A phenylalanine on a helix, with small alanines beside it and acidic side chains farther out, is the most distinctive residue of this site. The target is a HicB family antitoxin from a type II toxin-antitoxin system of Rubrobacter, possibly a single domain of it.

Target sequence: MEKRSETMRRFAVAIHPDPEDGGFVASIPSLPGVYGQGETEEEALEDVKAALEFTLESMAERGEELPAGDEIVRELAV

Starting design, a 94-residue minibinder: PSEKERREKALEIAKELVEEYSDEIEEAKRKGKRLALRKLFYAILPEAIRELDLEEMMAFIEILAEEIGPEFFSKTSIEIFHTTVRGLFERASR

The predicted pose of the binder on its target:
Amino acid sequence: MEKRSETMRRFAVAIHPDPEDGGFVASIPSLPGVYGQGETEEEALEDVKAALEFTLESMAERGEELPAGDEIVRELAV
Amino acid sequence: PSEKERREKALEIAKELVEEYSDEIEEAKRKGKRLALRKLFYAILPEAIRELDLEEMMAFIEILAEEIGPEFFSKTSIEIFHTTVRGLFERASR
């Protein structure tokens, strides 16, 4: 029987076009300094995930408290 | 240590790690897979962090990209590595 992990962290990701190099840049608004980039939105998402995993693993190795993650994200259309 | 000494140390570590990951790097380069190279970069960074301080790491990032092949890394991709590592060090100091 598979169990859902209580330690799974969820982070909201913002993705936008990169005006300087083309493609896309991804960021995590709740964790400043963690970014990714890619030629597609999907690649940028994979890249920011790699950056996030590196950051969390490095924080854990250094004995730092890990962020809990985002619980609620909403979009507003204007 | 001087900026030159920091850069020399970063170069030594970068050459060691490029050699260690040479098969993976060359395969990713042959296939033109920039995302794979970035994932390798993130696999390498923790090993370098064990040897280098923040300023040495800033130089290391540029040197590693040069050793792998600068044509595979955009300006934005290098800035992201810099920002990610600097954030890690600054967060730890708080």

Every structure and binding outcome here is computed, not measured. Each mutant alters the binder and is compared with the reference, the best design up to that point.

Problem: Leu88, in the binder's fourth helix, packs against target Phe54, Ser58 and Arg62. What follows from changing leucine 88 to valine?

Solution: Predicted binding is about the same, and the reference stays. Valine loses Arg62 but keeps Phe54 and Ser58, while binder Ser74 gains a hydrogen bond to target Gln37. A smaller nonpolar side chain seems sufficient.

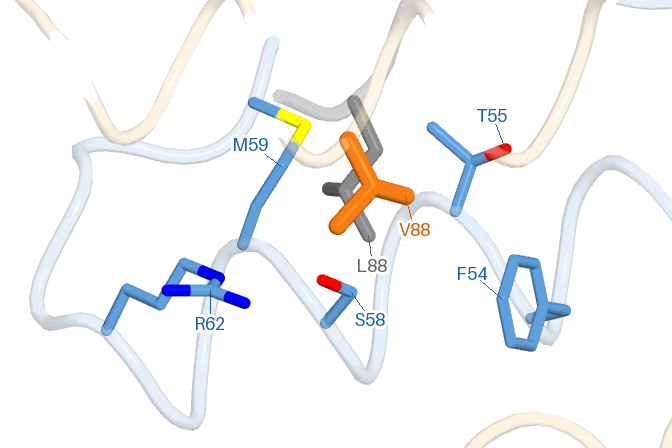
Leucine 88 to valine near target Phe54, Ser58 and Arg62, with the old side chain gray, the new one orange and target residues blue. Dashes in these pictures mark polar contacts in a single prediction; a bond that most other predictions lack is treated as absent in the text.

Problem: Leu45, in the binder's second helix, rests on target Phe54. How does leucine 45 to isoleucine fare?

Solution: The mutant scores below the reference and is dropped. It cannot be placed confidently on the target. Isoleucine is as large as leucine but branches next to the backbone, which may suit both the helix and the ring less well.

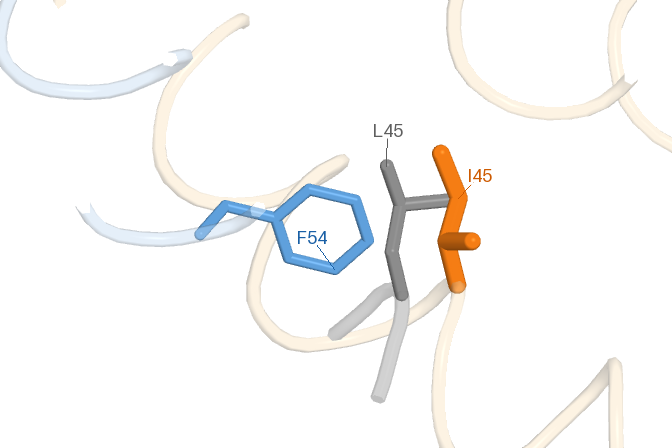
Leucine 45 to isoleucine beside target Phe54.

Problem: Binder Val85, in the fourth helix, only grazes target Phe54. What is the effect of valine 85 to tryptophan?

Solution: This replacement is expected to hurt greatly and is discarded. No reliable bound arrangement emerges. The bulky indole probably finds no room among the side chains around Phe54.

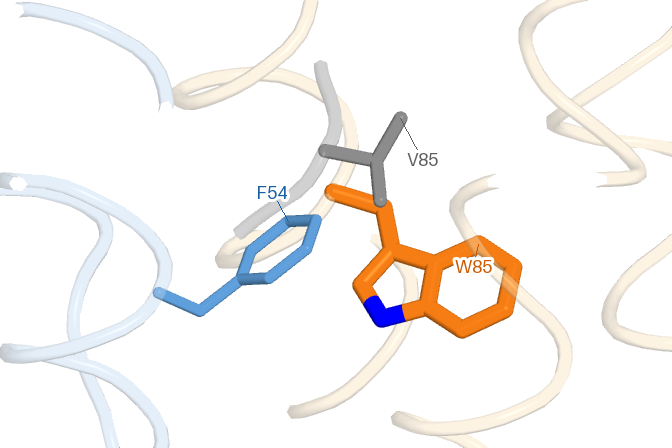
Valine 85 to tryptophan beside target Phe54.

Problem: Leu35, in the binder's second helix, lies against target Glu46 and Asp47. What does leucine 35 to methionine do?

Solution: The mutant scores level with the reference and is not kept. Methionine also reaches target Glu43, and binder Ser74 and Ser77 form hydrogen bonds to target Gln37. These added contacts bring no evident gain.

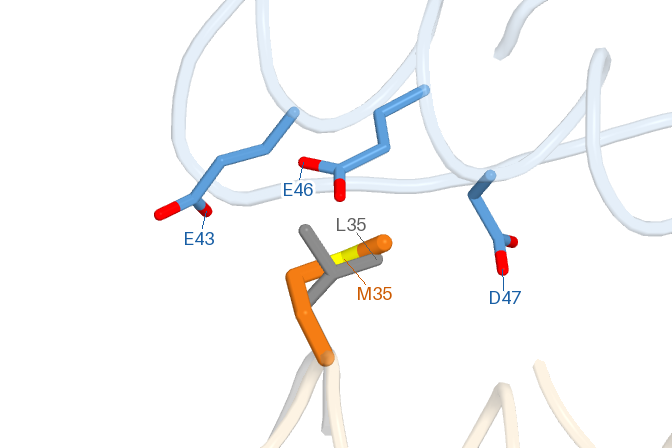
Leucine 35 to methionine with target Glu43, Glu46 and Asp47.

Problem: Binder Leu45 contacts target Phe54. What happens with leucine 45 to valine?

Solution: Predicted binding is far weaker, so leucine stays. The mutant's position on the target is uncertain. Valine shares isoleucine's early branch and is smaller, suggesting that both shape and size matter here.

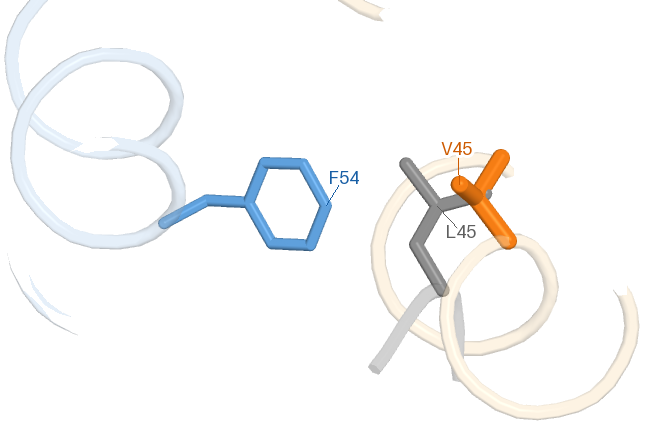
Leucine 45 to valine beside target Phe54.

Problem: Pro46 sits within the binder's second helix and touches target Phe54. How does proline 46 to leucine compare?

Solution: The mutant is a better predicted binder and becomes the reference. Leucine covers target Phe54, Glu57 and Ser58, although binder Ile49 eases off Phe54 and binder Leu88 leaves target Arg62. Longer reach may explain the gain, as may restoring the backbone hydrogen bond that proline cannot donate.

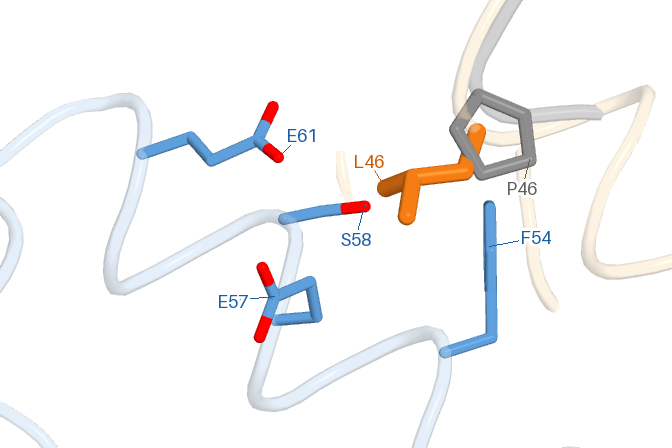
Proline 46 to leucine with target Phe54, Glu57, Ser58 and Glu61.

Problem: Arg38, in the binder's second helix, packs against target Asp47 and forms a salt bridge with it. What comes of arginine 38 to tyrosine?

Solution: The replacement is expected to hurt, and arginine is retained. Tyrosine leaves Asp47 and hydrogen-bonds to target Gln37. That neutral bond apparently cannot make up for a charge pair on this acidic surface.

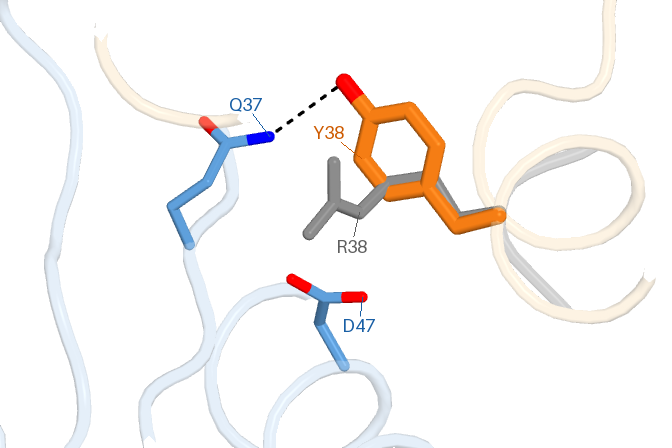
Arginine 38 to tyrosine with target Gln37 and Asp47.

Problem: Tyr42, in the binder's second helix, lies across target Ala50, Ala51 and Phe54. How does tyrosine 42 to leucine score?

Solution: It scores far below the reference and is set aside. The model finds no convincing complex. The small alanines leave space for a broad ring, which leucine probably cannot fill.

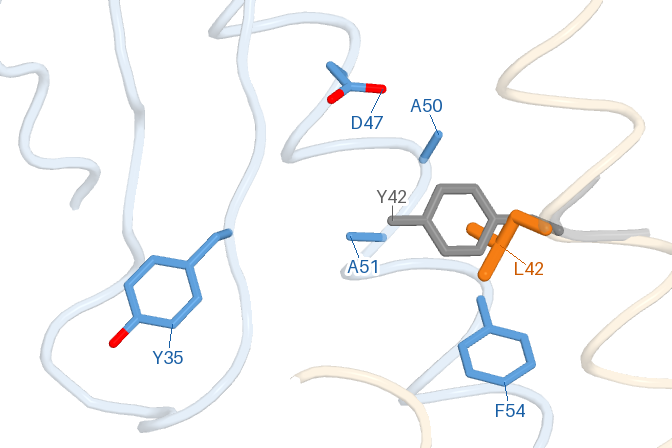
Tyrosine 42 to leucine, overlaid on the reference pose, near target Ala50, Ala51 and Phe54.

Problem: In the current reference, Thr76 of the binder's fourth helix packs against target Gln37. What results from threonine 76 to arginine?

Solution: Predicted binding is stronger, and the replacement is carried forward. Arginine forms a salt bridge with Asp18 on a target strand. Its long, positive side chain seems well matched to this acidic patch.

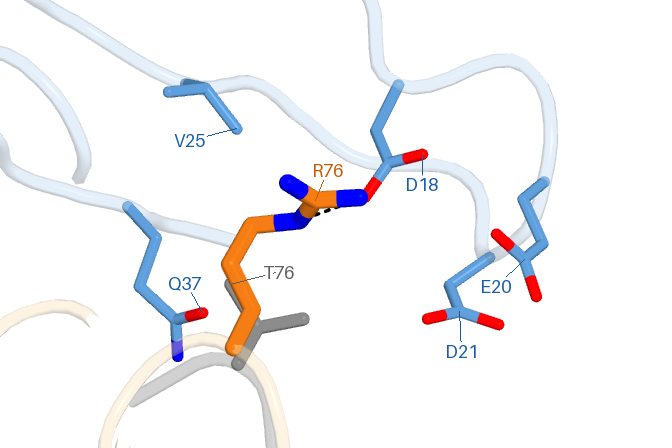
Threonine 76 to arginine with target Asp18, Glu20, Asp21 and Gln37.

Problem: Thr84, in the binder's fourth helix, touches target Phe54 and hydrogen-bonds to the backbone of target Gly33. What does threonine 84 to valine do?

Solution: The mutant scores above the reference and takes its place. Valine gives up the hydrogen bond and keeps Phe54. The two side chains have nearly the same shape, so this spot likely prefers a methyl group to a hydroxyl.

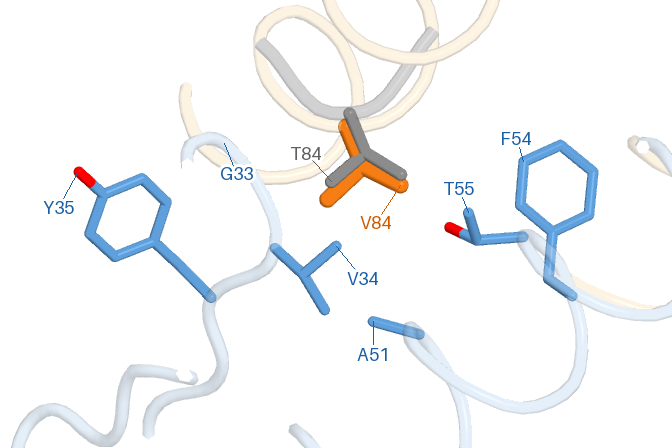
Threonine 84 to valine with target Gly33, Tyr35 and Phe54.

Problem: Binder Arg76 now forms salt bridges with both target Asp18 and Asp21. How does arginine 76 to histidine fare?

Solution: The mutant is a much poorer predicted binder and is not adopted. Its placement is unreliable. Histidine is shorter and mostly uncharged at neutral pH, so it probably cannot engage both aspartates.

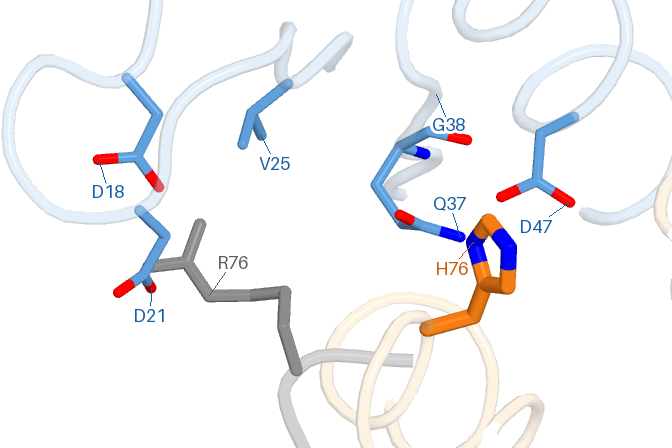
Arginine 76 to histidine, overlaid on the reference pose, near target Asp18, Asp21 and Gln37.

Problem: Binder Tyr42 still covers target Ala50, Ala51 and Phe54. What does tyrosine 42 to leucine do now that the reference carries Arg76 and Val84?

Solution: Predicted binding is again far weaker, and tyrosine stays. Once more no trustworthy complex forms. The gains elsewhere apparently cannot substitute for this ring.

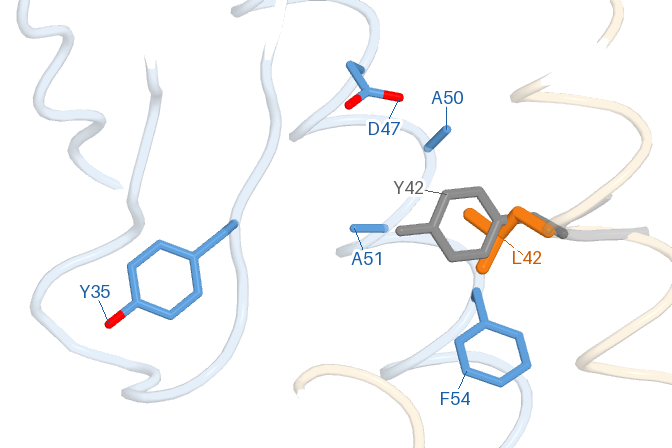
Tyrosine 42 to leucine, overlaid on the current reference pose, near target Ala50, Ala51 and Phe54.

Problem: Binder Leu88 packs against target Phe54 and Ser58. What is the effect of leucine 88 to lysine?

Solution: The mutant scores below the reference and is dropped. Lysine keeps Ser58 and forms a salt bridge with target Glu64, but loses Phe54 and brings its charge close to target Arg62. Lost packing and repulsion could both contribute; valine, which was tolerated earlier, kept Phe54 and added no charge.

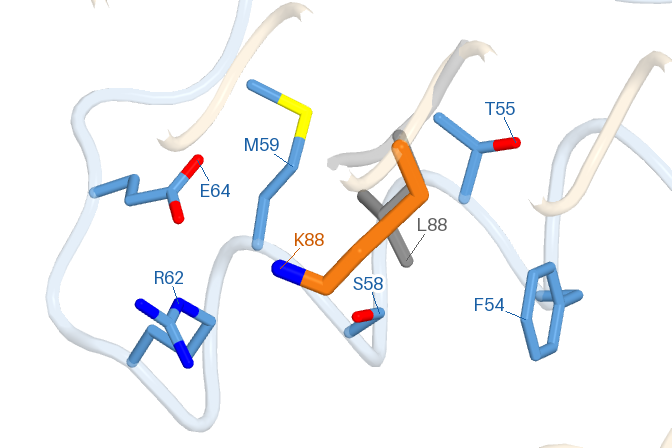
Leucine 88 to lysine with target Phe54, Ser58, Arg62 and Glu64.

Problem: Binder Leu35 rests on target Glu46 and Asp47. How does leucine 35 to isoleucine compare?

Solution: Predicted binding is essentially unchanged, so the reference stands. Isoleucine touches the same residues. Taken with methionine, this suggests that the position accepts several nonpolar shapes.

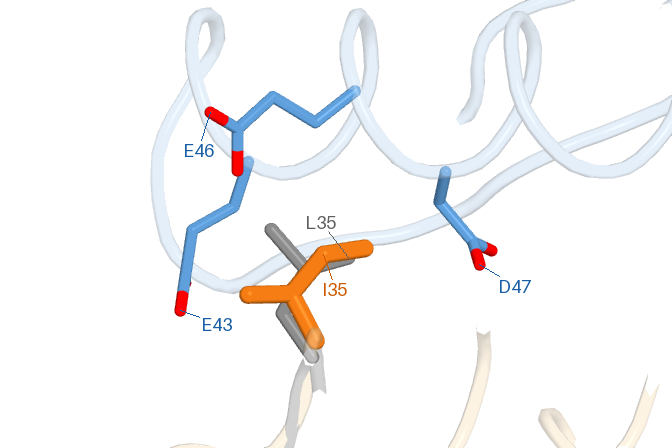
Leucine 35 to isoleucine with target Glu43, Glu46 and Asp47.

Problem: Binder Leu46 covers target Phe54, Glu57 and Ser58. What follows from leucine 46 to arginine?

Solution: The replacement is expected to make little difference and is not kept. Arginine loses Ser58, still packs against Phe54 and Glu57, and forms salt bridges with target Glu57 and Glu61. Its long stem may stand in for leucine, while the exposed charge pairs perhaps only offset the lost packing.

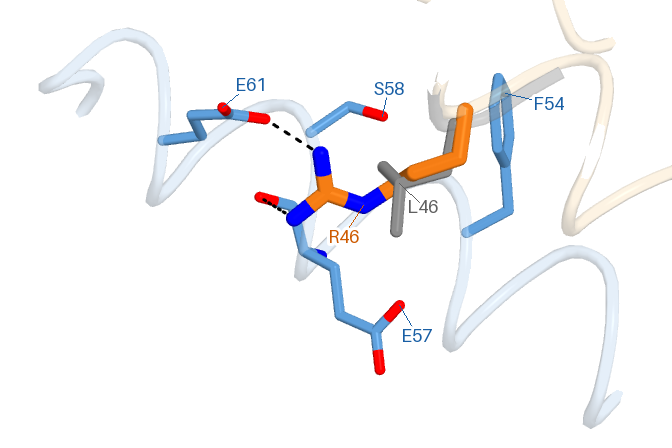
Leucine 46 to arginine with target Phe54, Glu57, Ser58 and Glu61.

Problem: Binder Arg76 pairs with target Asp18 and Asp21. What happens with arginine 76 to asparagine?

Solution: This is expected to hurt badly, and arginine remains. The mutant has no well-defined position on the target. Asparagine can donate hydrogen bonds, but probably lacks the reach and charge that this patch favors.

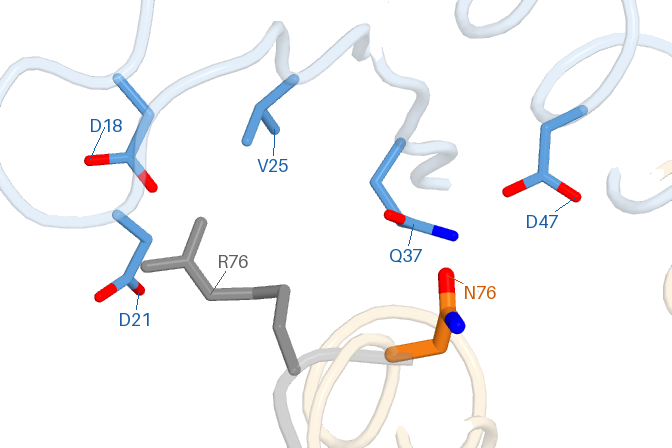
Arginine 76 to asparagine, overlaid on the reference pose, near target Asp18, Asp21 and Gln37.

Problem: Ile49, in the binder's second helix, only brushes target Phe54, Ser58 and Arg62. How does isoleucine 49 to threonine score?

Solution: It scores about even with the reference, which is retained. Threonine packs against Phe54. This position at the edge of the interface seems to tolerate a smaller, more polar residue.

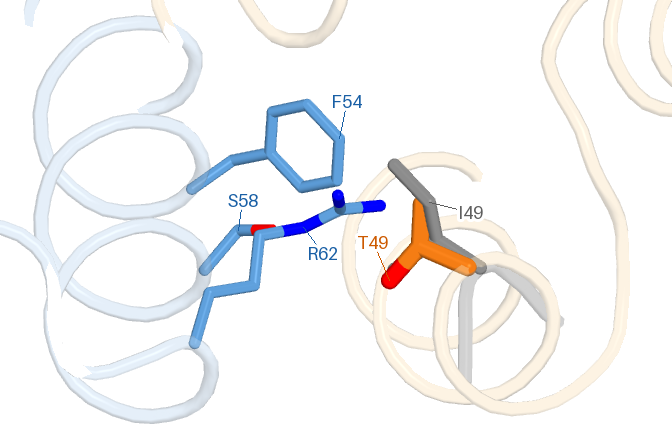
Isoleucine 49 to threonine with target Phe54, Ser58 and Arg62.

Problem: Binder Arg76 bridges target Asp18 and Asp21. What comes of arginine 76 to tyrosine?

Solution: The mutant is a far poorer predicted binder and is discarded. No dependable complex is modelled. Tyrosine is long but neutral, so size alone seems insufficient. Missing charge may not be the whole explanation, since earlier designs docked with a neutral threonine here.

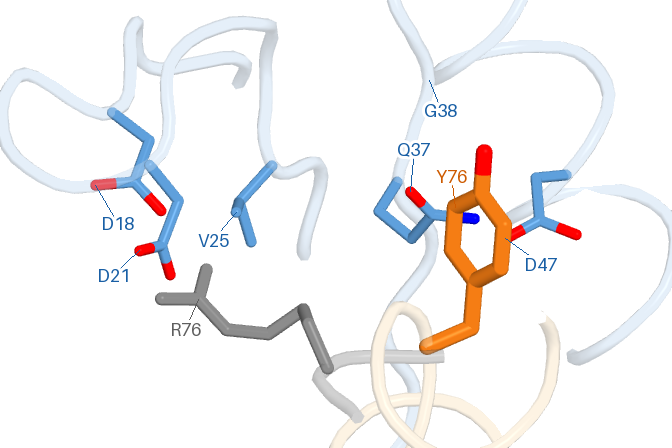
Arginine 76 to tyrosine, overlaid on the reference pose, near target Asp18, Asp21 and Gln37.

The best design overall combines proline 46 to leucine, threonine 76 to arginine and threonine 84 to valine. It scores far above the starting design, and its predicted interface is confident.

Final sequence: PSEKERREKALEIAKELVEEYSDEIEEAKRKGKRLALRKLFYAILLEAIRELDLEEMMAFIEILAEEIGPEFFSKRSIEIFHTVVRGLFERASR

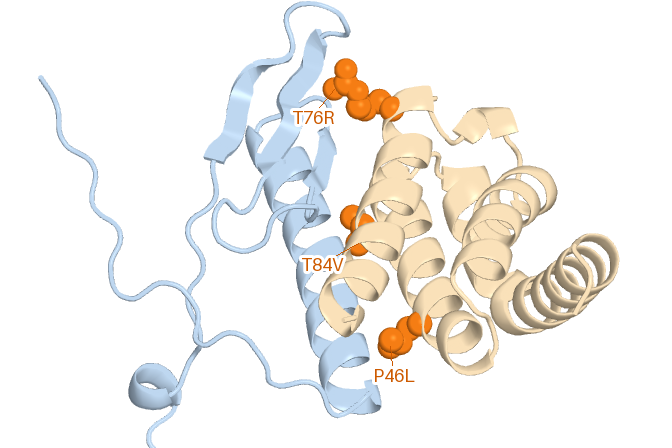
The final complex, with the target pale blue, the binder pale orange and the side chains that differ from the start as orange spheres.

The predictions favor a close-fitting, largely nonpolar surround for target Phe54, supplied by binder Tyr42, Leu45, Leu46, Val84, Val85 and Leu88. Position 42 appears to need a broad ring, 45 the shape of leucine, 84 a small nonpolar group, and 46 a longer side chain such as leucine or arginine. Binder Ile80 and Thr83, never varied, extend the packing to target Tyr35 and its neighbors.

Around this core, the predictions favor positive charges facing the target's acids, notably binder Arg76 opposite Asp18 and Asp21, and binder Arg38 opposite Asp47. Binder Arg34, Lys39 and Arg50 add untested salt bridges to target Glu39, Glu46 and Glu61, respectively. Binder positions 35 and 49 allow some latitude. The choices to avoid in the binder are leucine at 42, isoleucine or valine at 45, tryptophan at 85, lysine at 88 near target Arg62, and neutral substitutes for the arginines at 38 and 76.